A minibinder against an actinomycete sigma factor, residue by residue

The target is a sigma factor from Actinomycetes, possibly one domain of it, and the binder is a 68-residue minibinder.

Target sequence: MSRPGPAPDGPGFTDVWRRESPHALAALLRRHGDLADCEDALQEAAAAAAVQWPRDGTPHDPGAWLVRVASRRLLDGV
Starting binder sequence, the first template: MPVSEEIERQLRRAFREMRRVFAGEEDEEEIRRLIERMEELRRRFEEEGLEDLARILREAIEEAREIA

Predicted structure:
């Protein structure tokens, strides 16, 4: 039933960003609470994704990846 | 591949503006201005050999034009 999708490359970054960025931002705000910091961290994670995903492939859960990378940035910056 | 600090800043700005466009918060003239900025940034990425980033911007430009 659940075979890997027919798209060998997976969805492009712009599609993923459109779908996932609101959810990722909300998740960061729950934990951190400062909108400016969360937006900055999320956008840094997005820039890393834009470089990394076309080369290595889109992760299985791109929203969770964005939250994890952005959360790490927030913890290191604090 | 390390991306320069200026390029990273421009990408962050573009991603924020794209989020606003996708949320329907911009009118047609503002969307057209965003498209012009993304085209200029895309050209810079091509000159610097950043083909994957240029492709991302090309796709975003196409989507923004469909909204406008």
């Amino acid at each position: 039933m659940s075979r890997p999708g027919p798209a060998p490359d997976g969805p492009g970054f712009t599609d993923v960003w459109r779908r996932e960025s609101p959810h990722a931002l909300a998740a960061l705000l729950r934990r951190h609470g400062d909108l400016a910091d969360c937006e900055d961290a999320l956008q840094e994670a997005a820039a890393a994704a834009a470089v990394q995903w076309p080369r290595d492939g889109t992760p299985h859960d791109p929203g969770a990846w964005l939250v994890r990378v952005a959360s790490r940035r927030l913890l290191d910056g604090v | 591949m390390p991306v320069s600090e200026e390029i990273e800043r421009q990408l962050r700005r573009a991603f924020r503006e794209m989020r606003r466009v996708f949320a329907g918060e911009e009118d047609e003239e503002e969307i057209r201005r965003l498209i012009e900025r993304m085209e200029e940034l895309r050209r810079r990425f091509e000159e610097e050999g950043l083909e994957d980033l240029a492709r991302i911007l090309r796709e975003a430009i196409e989507e923004a034009r469909e909204i406008a």

All outcomes here are computational predictions: the effect of each change on binding is judged from predicted structures of the complex and the scores of their interfaces, and nothing has been measured.

The first mutant carries L11Q. Leu11 sits on the binder's first helix and only grazes the target's Ala47. The mutant is inferior by the score, and the template stays as it is. Gln11 has no reliably modelled place at the interface. A likely reason is polarity: an amide gains little beside the small, greasy side chain of Ala47.

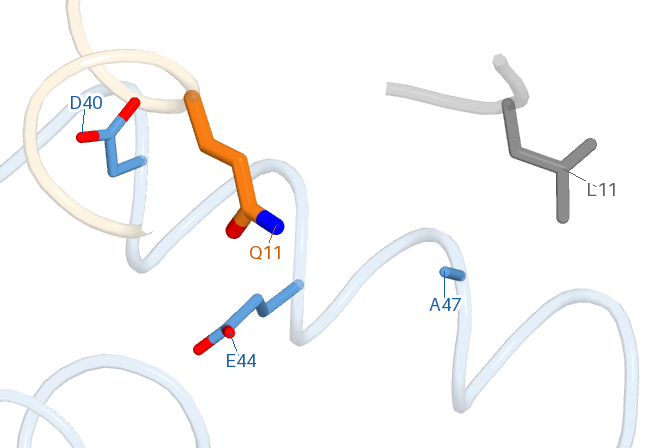
L11Q on the binder, with the old side chain gray, the new one orange and target residues Asp40, Glu44 and Ala47 blue, the mutant laid onto the template's pose. Only one of the repeated predictions is pictured each time, with dashes for its possible hydrogen bonds; the text counts only contacts that most of the models share.

The next mutant carries R55A, on the binder's third helix. Arg55 has no steady contact with the target. The change is predicted to be damaging, and Arg55 is kept. The new side chain is not modelled with confidence, and the contacts don't explain the result, since there was none here to lose.

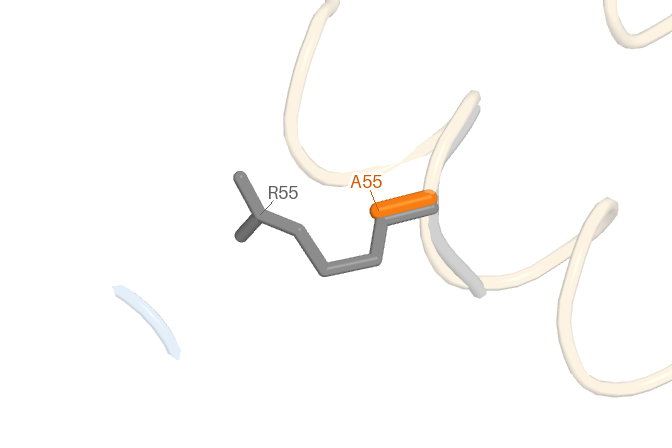
R55A laid onto the template's pose, where no target residue is close enough to be drawn.

Three changes come together in the next mutant: E8H and F22W on the first helix, and E59H on the third. In the template, Glu8 brushes the target's Ala47, Phe22 rests against its Arg18, and Glu59 lightly touches its Thr14. The set is a poorer predicted binder and is not carried forward. None of the three new side chains is placed reliably. Two of the changes remove a negative charge, which may matter, but the set can't show which change does the harm.

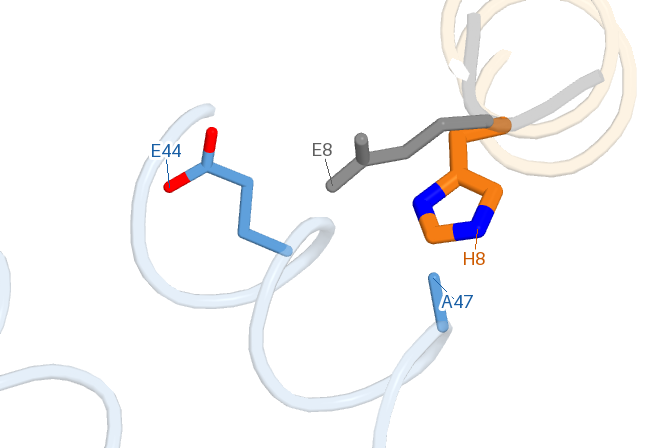
E8H laid onto the template's pose, near target residues Glu44 and Ala47.

R16M replaces a first-helix arginine that lies against the target's Gln43. The mutant is predicted to bind worse, so Arg16 stays. Met16 has no dependable contact. The change removes a positive charge on a side of the binder that faces the acidic residues Glu39 and Asp40, which is a plausible cost.

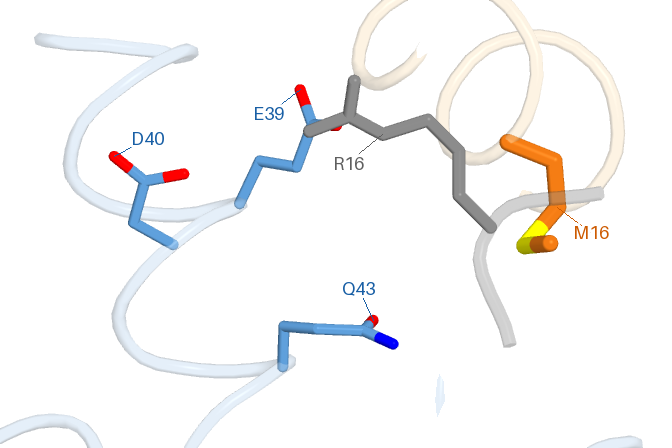
R16M, near target residues Glu39, Asp40 and Gln43.

R12K swaps one positively charged side chain for another on the first helix. Arg12 rests against the target's Gln43 and Glu44. The mutant is superior by the score and becomes the template, so Lys12 is carried forward. Lys12 keeps both contacts and adds salt bridges with Asp40 and Glu44, while the binder's Phe22 gains contact with Thr14. The added charge pairing probably helps.

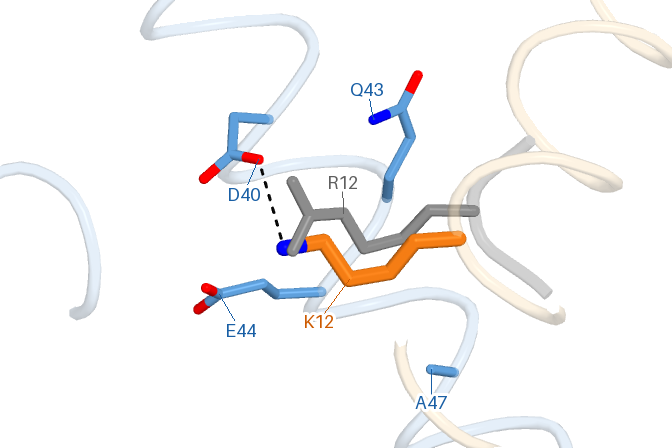
R12K, near target residues Asp40, Gln43, Glu44 and Ala47.

E63D shortens an acidic side chain on the third helix. Glu63 touches the target's Thr14 and forms a salt bridge with its Arg18, though it also sits near the like charge of Asp15. The change is predicted to be harmful, and Glu63 is retained. Asp63 still meets Thr14 and still sits near Asp15, but the salt bridge is gone. The shorter side chain probably can't reach Arg18, leaving the repulsion without its compensation.

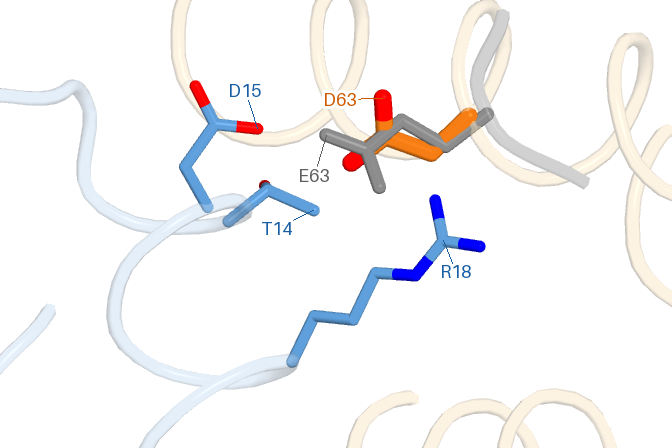
E63D, near target residues Thr14, Asp15 and Arg18.

E59L puts a greasy side chain on the third helix where Glu59 skims the target's Gly12, Phe13 and Thr14. The mutant is a much poorer predicted binder, and the template is unchanged. Leu59 has no trustworthy position. Leucine's side chain can offer Thr14 neither charge nor a hydrogen bond, which may be part of the loss.

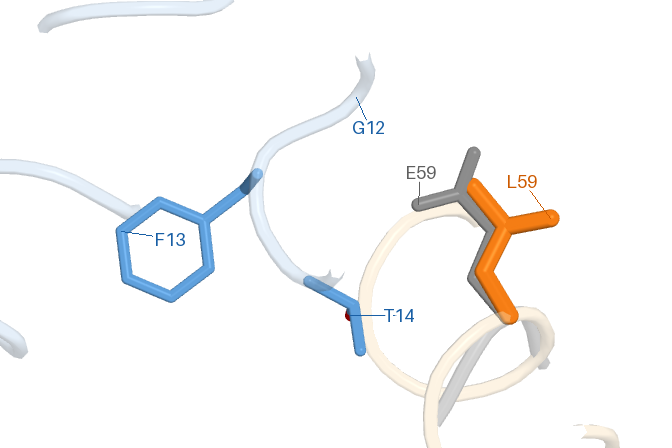
E59L laid onto the template's pose, near target residues Gly12, Phe13 and Thr14.

Another mutant combines M1P and V3L, in the loop before the first helix, with F22Y on that helix. Met1 grazes the target's Val51 and Arg55, Val3 grazes Val51, and Phe22 sits against Thr14 and Arg18. The mutant is far superior by the score, and all three changes enter the template. Pro1 has no steady contact and Leu3 still only brushes Val51. Tyr22 now lies against Trp17 and Arg18, and the binder's Glu59 gains a hydrogen bond to Thr14. The new aromatic contact with Trp17 may contribute, but the changes were never separated, so none can take the credit.

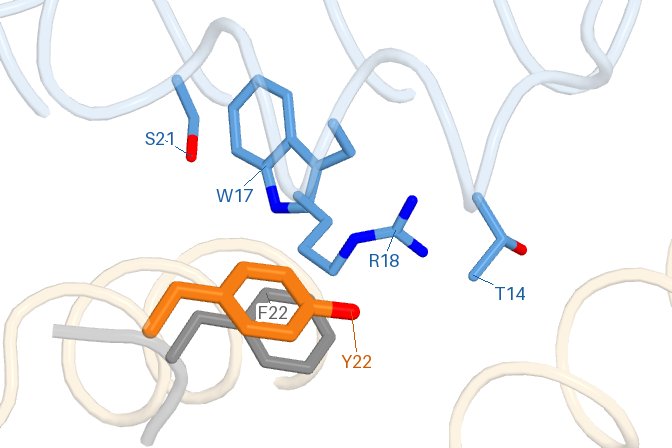
F22Y, near target residues Thr14, Trp17, Arg18 and Ser21.

F15Y adds a single hydroxyl to a first-helix phenylalanine. Phe15 nestles against the target's Phe13, Trp17, Ala46, Ala47 and Ala50, and its backbone hydrogen-bonds to Trp17. The change is predicted to be severely damaging, and Phe15 stays. Tyr15 is not placed with any confidence. The hydroxyl is probably unwelcome among so many nonpolar neighbors.

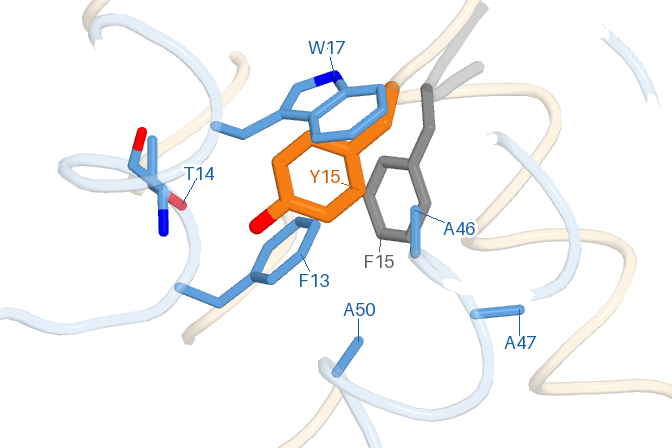
F15Y laid onto the template's pose, near target residues Phe13, Trp17, Ala46, Ala47 and Ala50.

Q10L changes a first-helix residue with no steady target contact. The mutant is predicted to bind much worse, and Gln10 remains. Leu10 gains no reliable contact either, and nothing in the contacts accounts for so large a drop.

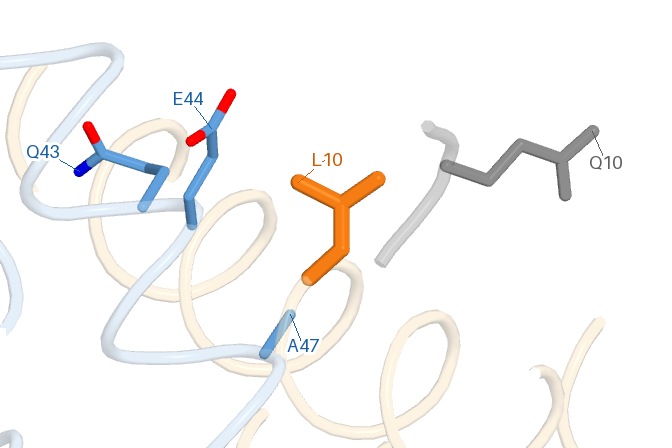
Q10L laid onto the template's pose, near target residues Gln43, Glu44 and Ala47.

R16Q returns to the arginine that lies against the target's Gln43, this time with a polar, uncharged replacement. It is far inferior by the score, so Arg16 is kept again. Gln16 still touches Gln43, so that contact can't explain the loss. As with R16M, a positive charge disappears near Glu39, and that is the likelier cost.

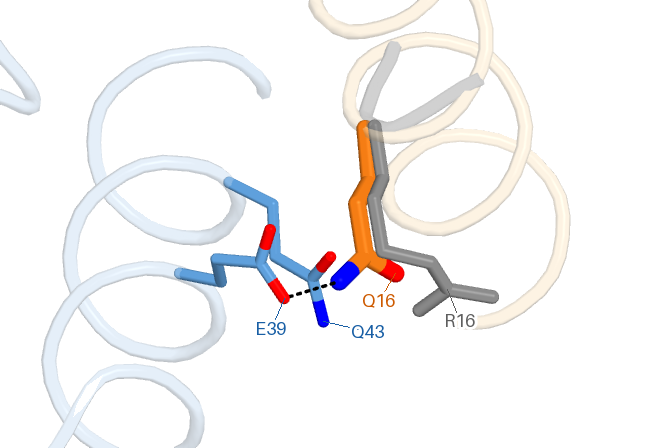
R16Q, near target residues Glu39 and Gln43.

L11K places a charge at the first-helix position that now rests against the target's Ala47. The mutant is a far poorer predicted binder, and Leu11 is retained. Lys11 finds no dependable placement. Like glutamine before it, lysine is probably too polar a partner for Ala47.

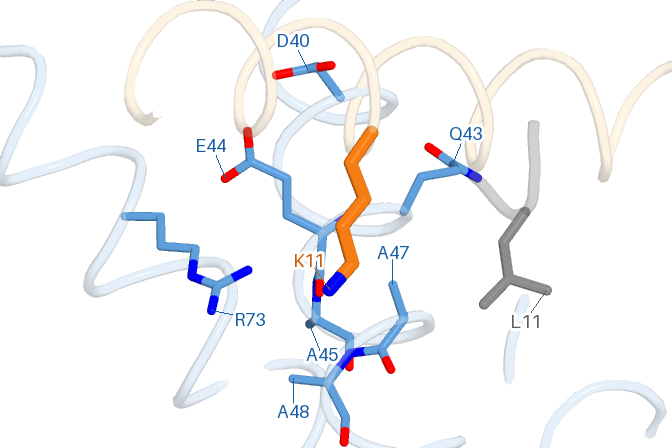
L11K laid onto the template's pose, near target residues Asp40, Glu44, Ala47 and Arg73.

A60M enlarges a small third-helix side chain that just reaches the target's Thr14. The mutant is predicted to bind better and becomes the template, now with Met60. Met60 lies against Phe13, Thr14 and Trp17, although the backbone hydrogen bond from the binder's Ile56 to Thr14 is lost. The larger nonpolar surface against two aromatic residues probably outweighs that loss.

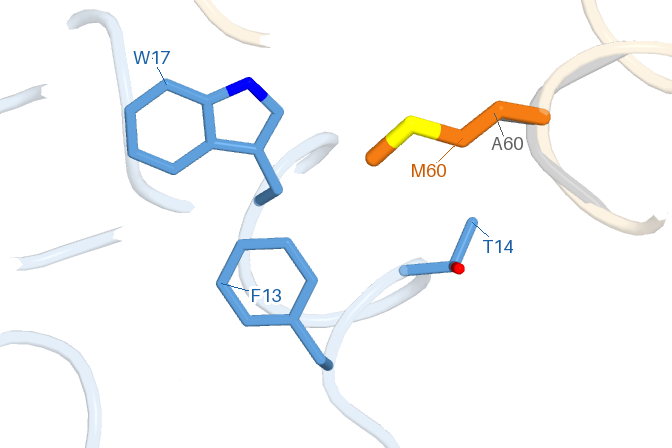
A60M, near target residues Phe13, Thr14 and Trp17.

Three third-helix changes arrive together: D52A, R55L and I56V. Asp52 sits against the target's Pro54, Arg55 grazes the same proline, and Ile56 rests on Phe13 and Ala50. The set is predicted to be highly damaging, and none of it is kept. No new side chain is confidently placed. Both D52A and I56V trim side chains that touch the target, a possible cause. R55A was predicted to be harmful alone, so losing Arg55 may contribute too, but the shares can't be divided.

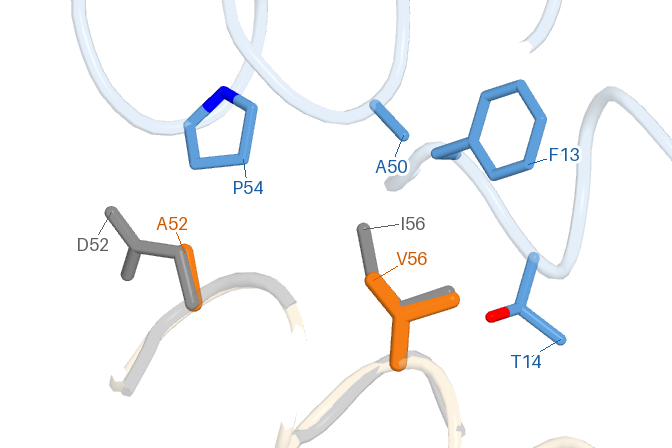
D52A and I56V laid onto the template's pose, near target residues Phe13, Thr14, Ala50 and Pro54.

K12R restores the original arginine in the newer template, where Lys12 pairs with the target's Asp40 and Glu44 and touches Gln43. The change is predicted to be tolerated, with essentially no difference, and the template keeps Lys12. Arg12 still contacts Gln43 and Glu44 but shows no salt bridge. Both residues are positively charged near acidic ones, which may be what matters most.

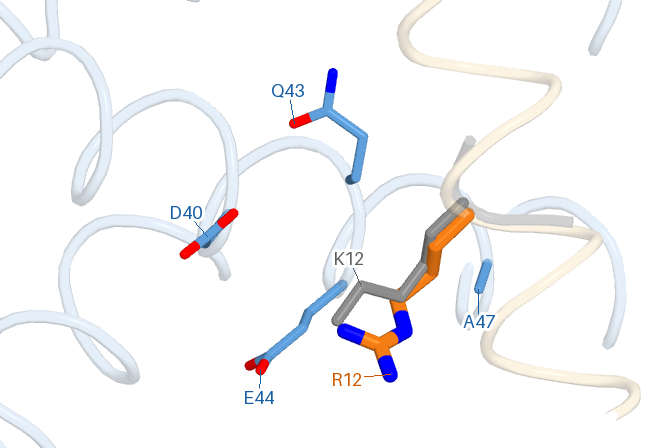
K12R, near target residues Asp40, Gln43, Glu44 and Ala47.

Another triple mutant joins F15Y on the first helix with I56F and M60L on the third. Phe15 has the nonpolar surroundings and backbone hydrogen bond described above, Ile56 touches the target's Phe13 and Ala50, and Met60 covers Phe13, Thr14 and Trp17. The mutant is far inferior by the score, and the template stands. The model gives no reliable placement for any of the three. F15Y was predicted to be severely damaging alone and may suffice to explain this, so I56F and M60L remain unjudged.

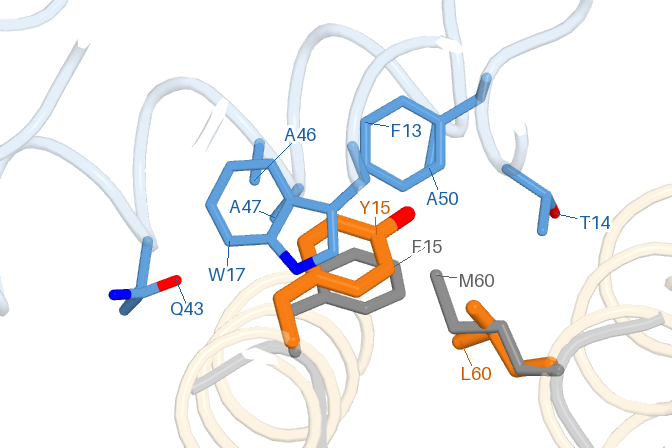
F15Y and M60L laid onto the template's pose, near target residues Phe13, Thr14, Trp17, Ala46 and Ala50.

M18K puts a charge on the first helix where Met18 lightly touches the target's Trp17. It is predicted to be very harmful, and Met18 stays. Lys18 has no reliable placement. Trading a nonpolar side chain for a charged one is a possible cause, though so slight a contact hardly explains the size of the drop.

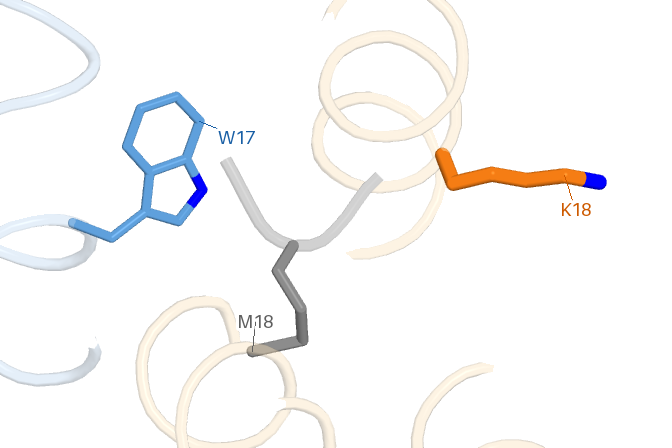
M18K laid onto the template's pose, near target residue Trp17.

F15Y is also tried alone in the template that carries Met60, where Phe15 keeps the same contacts as before. The mutant is again a far poorer predicted binder, and Phe15 remains. Tyr15 can't be placed confidently here either, so Met60 doesn't appear to make the added hydroxyl acceptable.

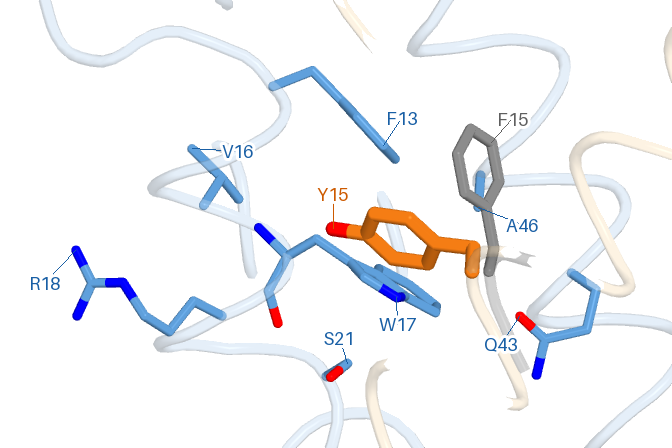
F15Y laid onto the template's pose, near target residues Phe13, Trp17, Arg18 and Ala46.

One more triple mutant carries F15I on the first helix, with D52Y and E63L on the third. Phe15 has its usual nonpolar neighbors, Asp52 meets the target's Pro54, and Glu63 bridges to Arg18 while sitting near Asp15. The set is predicted to bind far worse, and it is not adopted. None of the new side chains is placed dependably. Losing an aromatic ring and a salt bridge together could explain it, but the set doesn't isolate either.

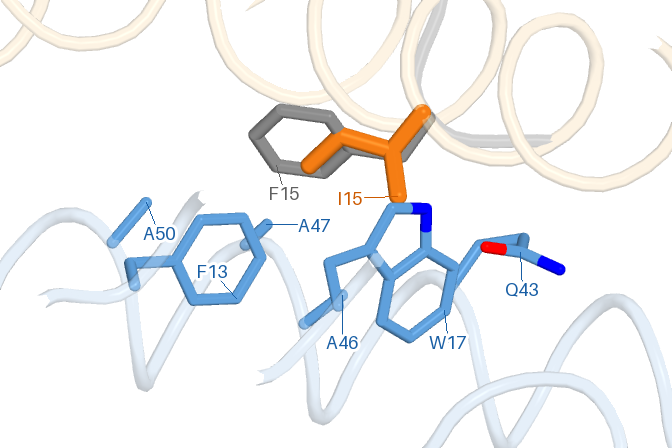
F15I laid onto the template's pose, near target residues Phe13, Trp17, Ala46, Ala47 and Ala50.

The best design by prediction is therefore the template carrying M1P, V3L, R12K, F22Y and A60M, far superior by the score to the starting binder.

Final binder sequence: PPLSEEIERQLKRAFREMRRVYAGEEDEEEIRRLIERMEELRRRFEEEGLEDLARILREMIEEAREIA

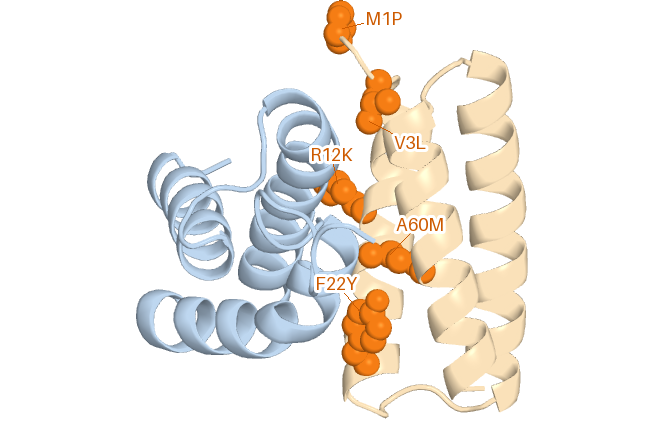
The whole final complex, with the target pale blue, the binder pale orange and the side chains that differ from the start shown as orange spheres.

The predictions favor a binder that sets two helices against a largely nonpolar patch with charged residues around it. Phenylalanine at 15 is the clearest requirement: it meets Phe13, Trp17 and three alanines, and tyrosine is predicted to fail there twice on its own. Position 11 should stay nonpolar against Ala47, since glutamine and lysine both lose. Position 60 favors methionine over alanine, for contact with Phe13 and Trp17; leucine there is unresolved.

Around that patch, charge matters. Position 12 wants a positive side chain near Asp40 and Glu44, with lysine and arginine about equal in the later template. Position 16 favors arginine over methionine or glutamine. Arg19, never varied, forms a salt bridge with Glu39 in the final model. Position 63 favors glutamate over aspartate, probably because it is long enough to reach Arg18, and position 59 favors glutamate over leucine, with a hydrogen bond to Thr14. An aromatic residue at 22 suits Trp17 and Arg18, though tyrosine's own benefit is unproven. Asp52 and Ile56 are best left alone for now, because they changed only within losing sets.

The predictions also advise against Q10L, M18K and R55A, even though those positions touch the target little or not at all. A residue without contacts is not automatically free to change.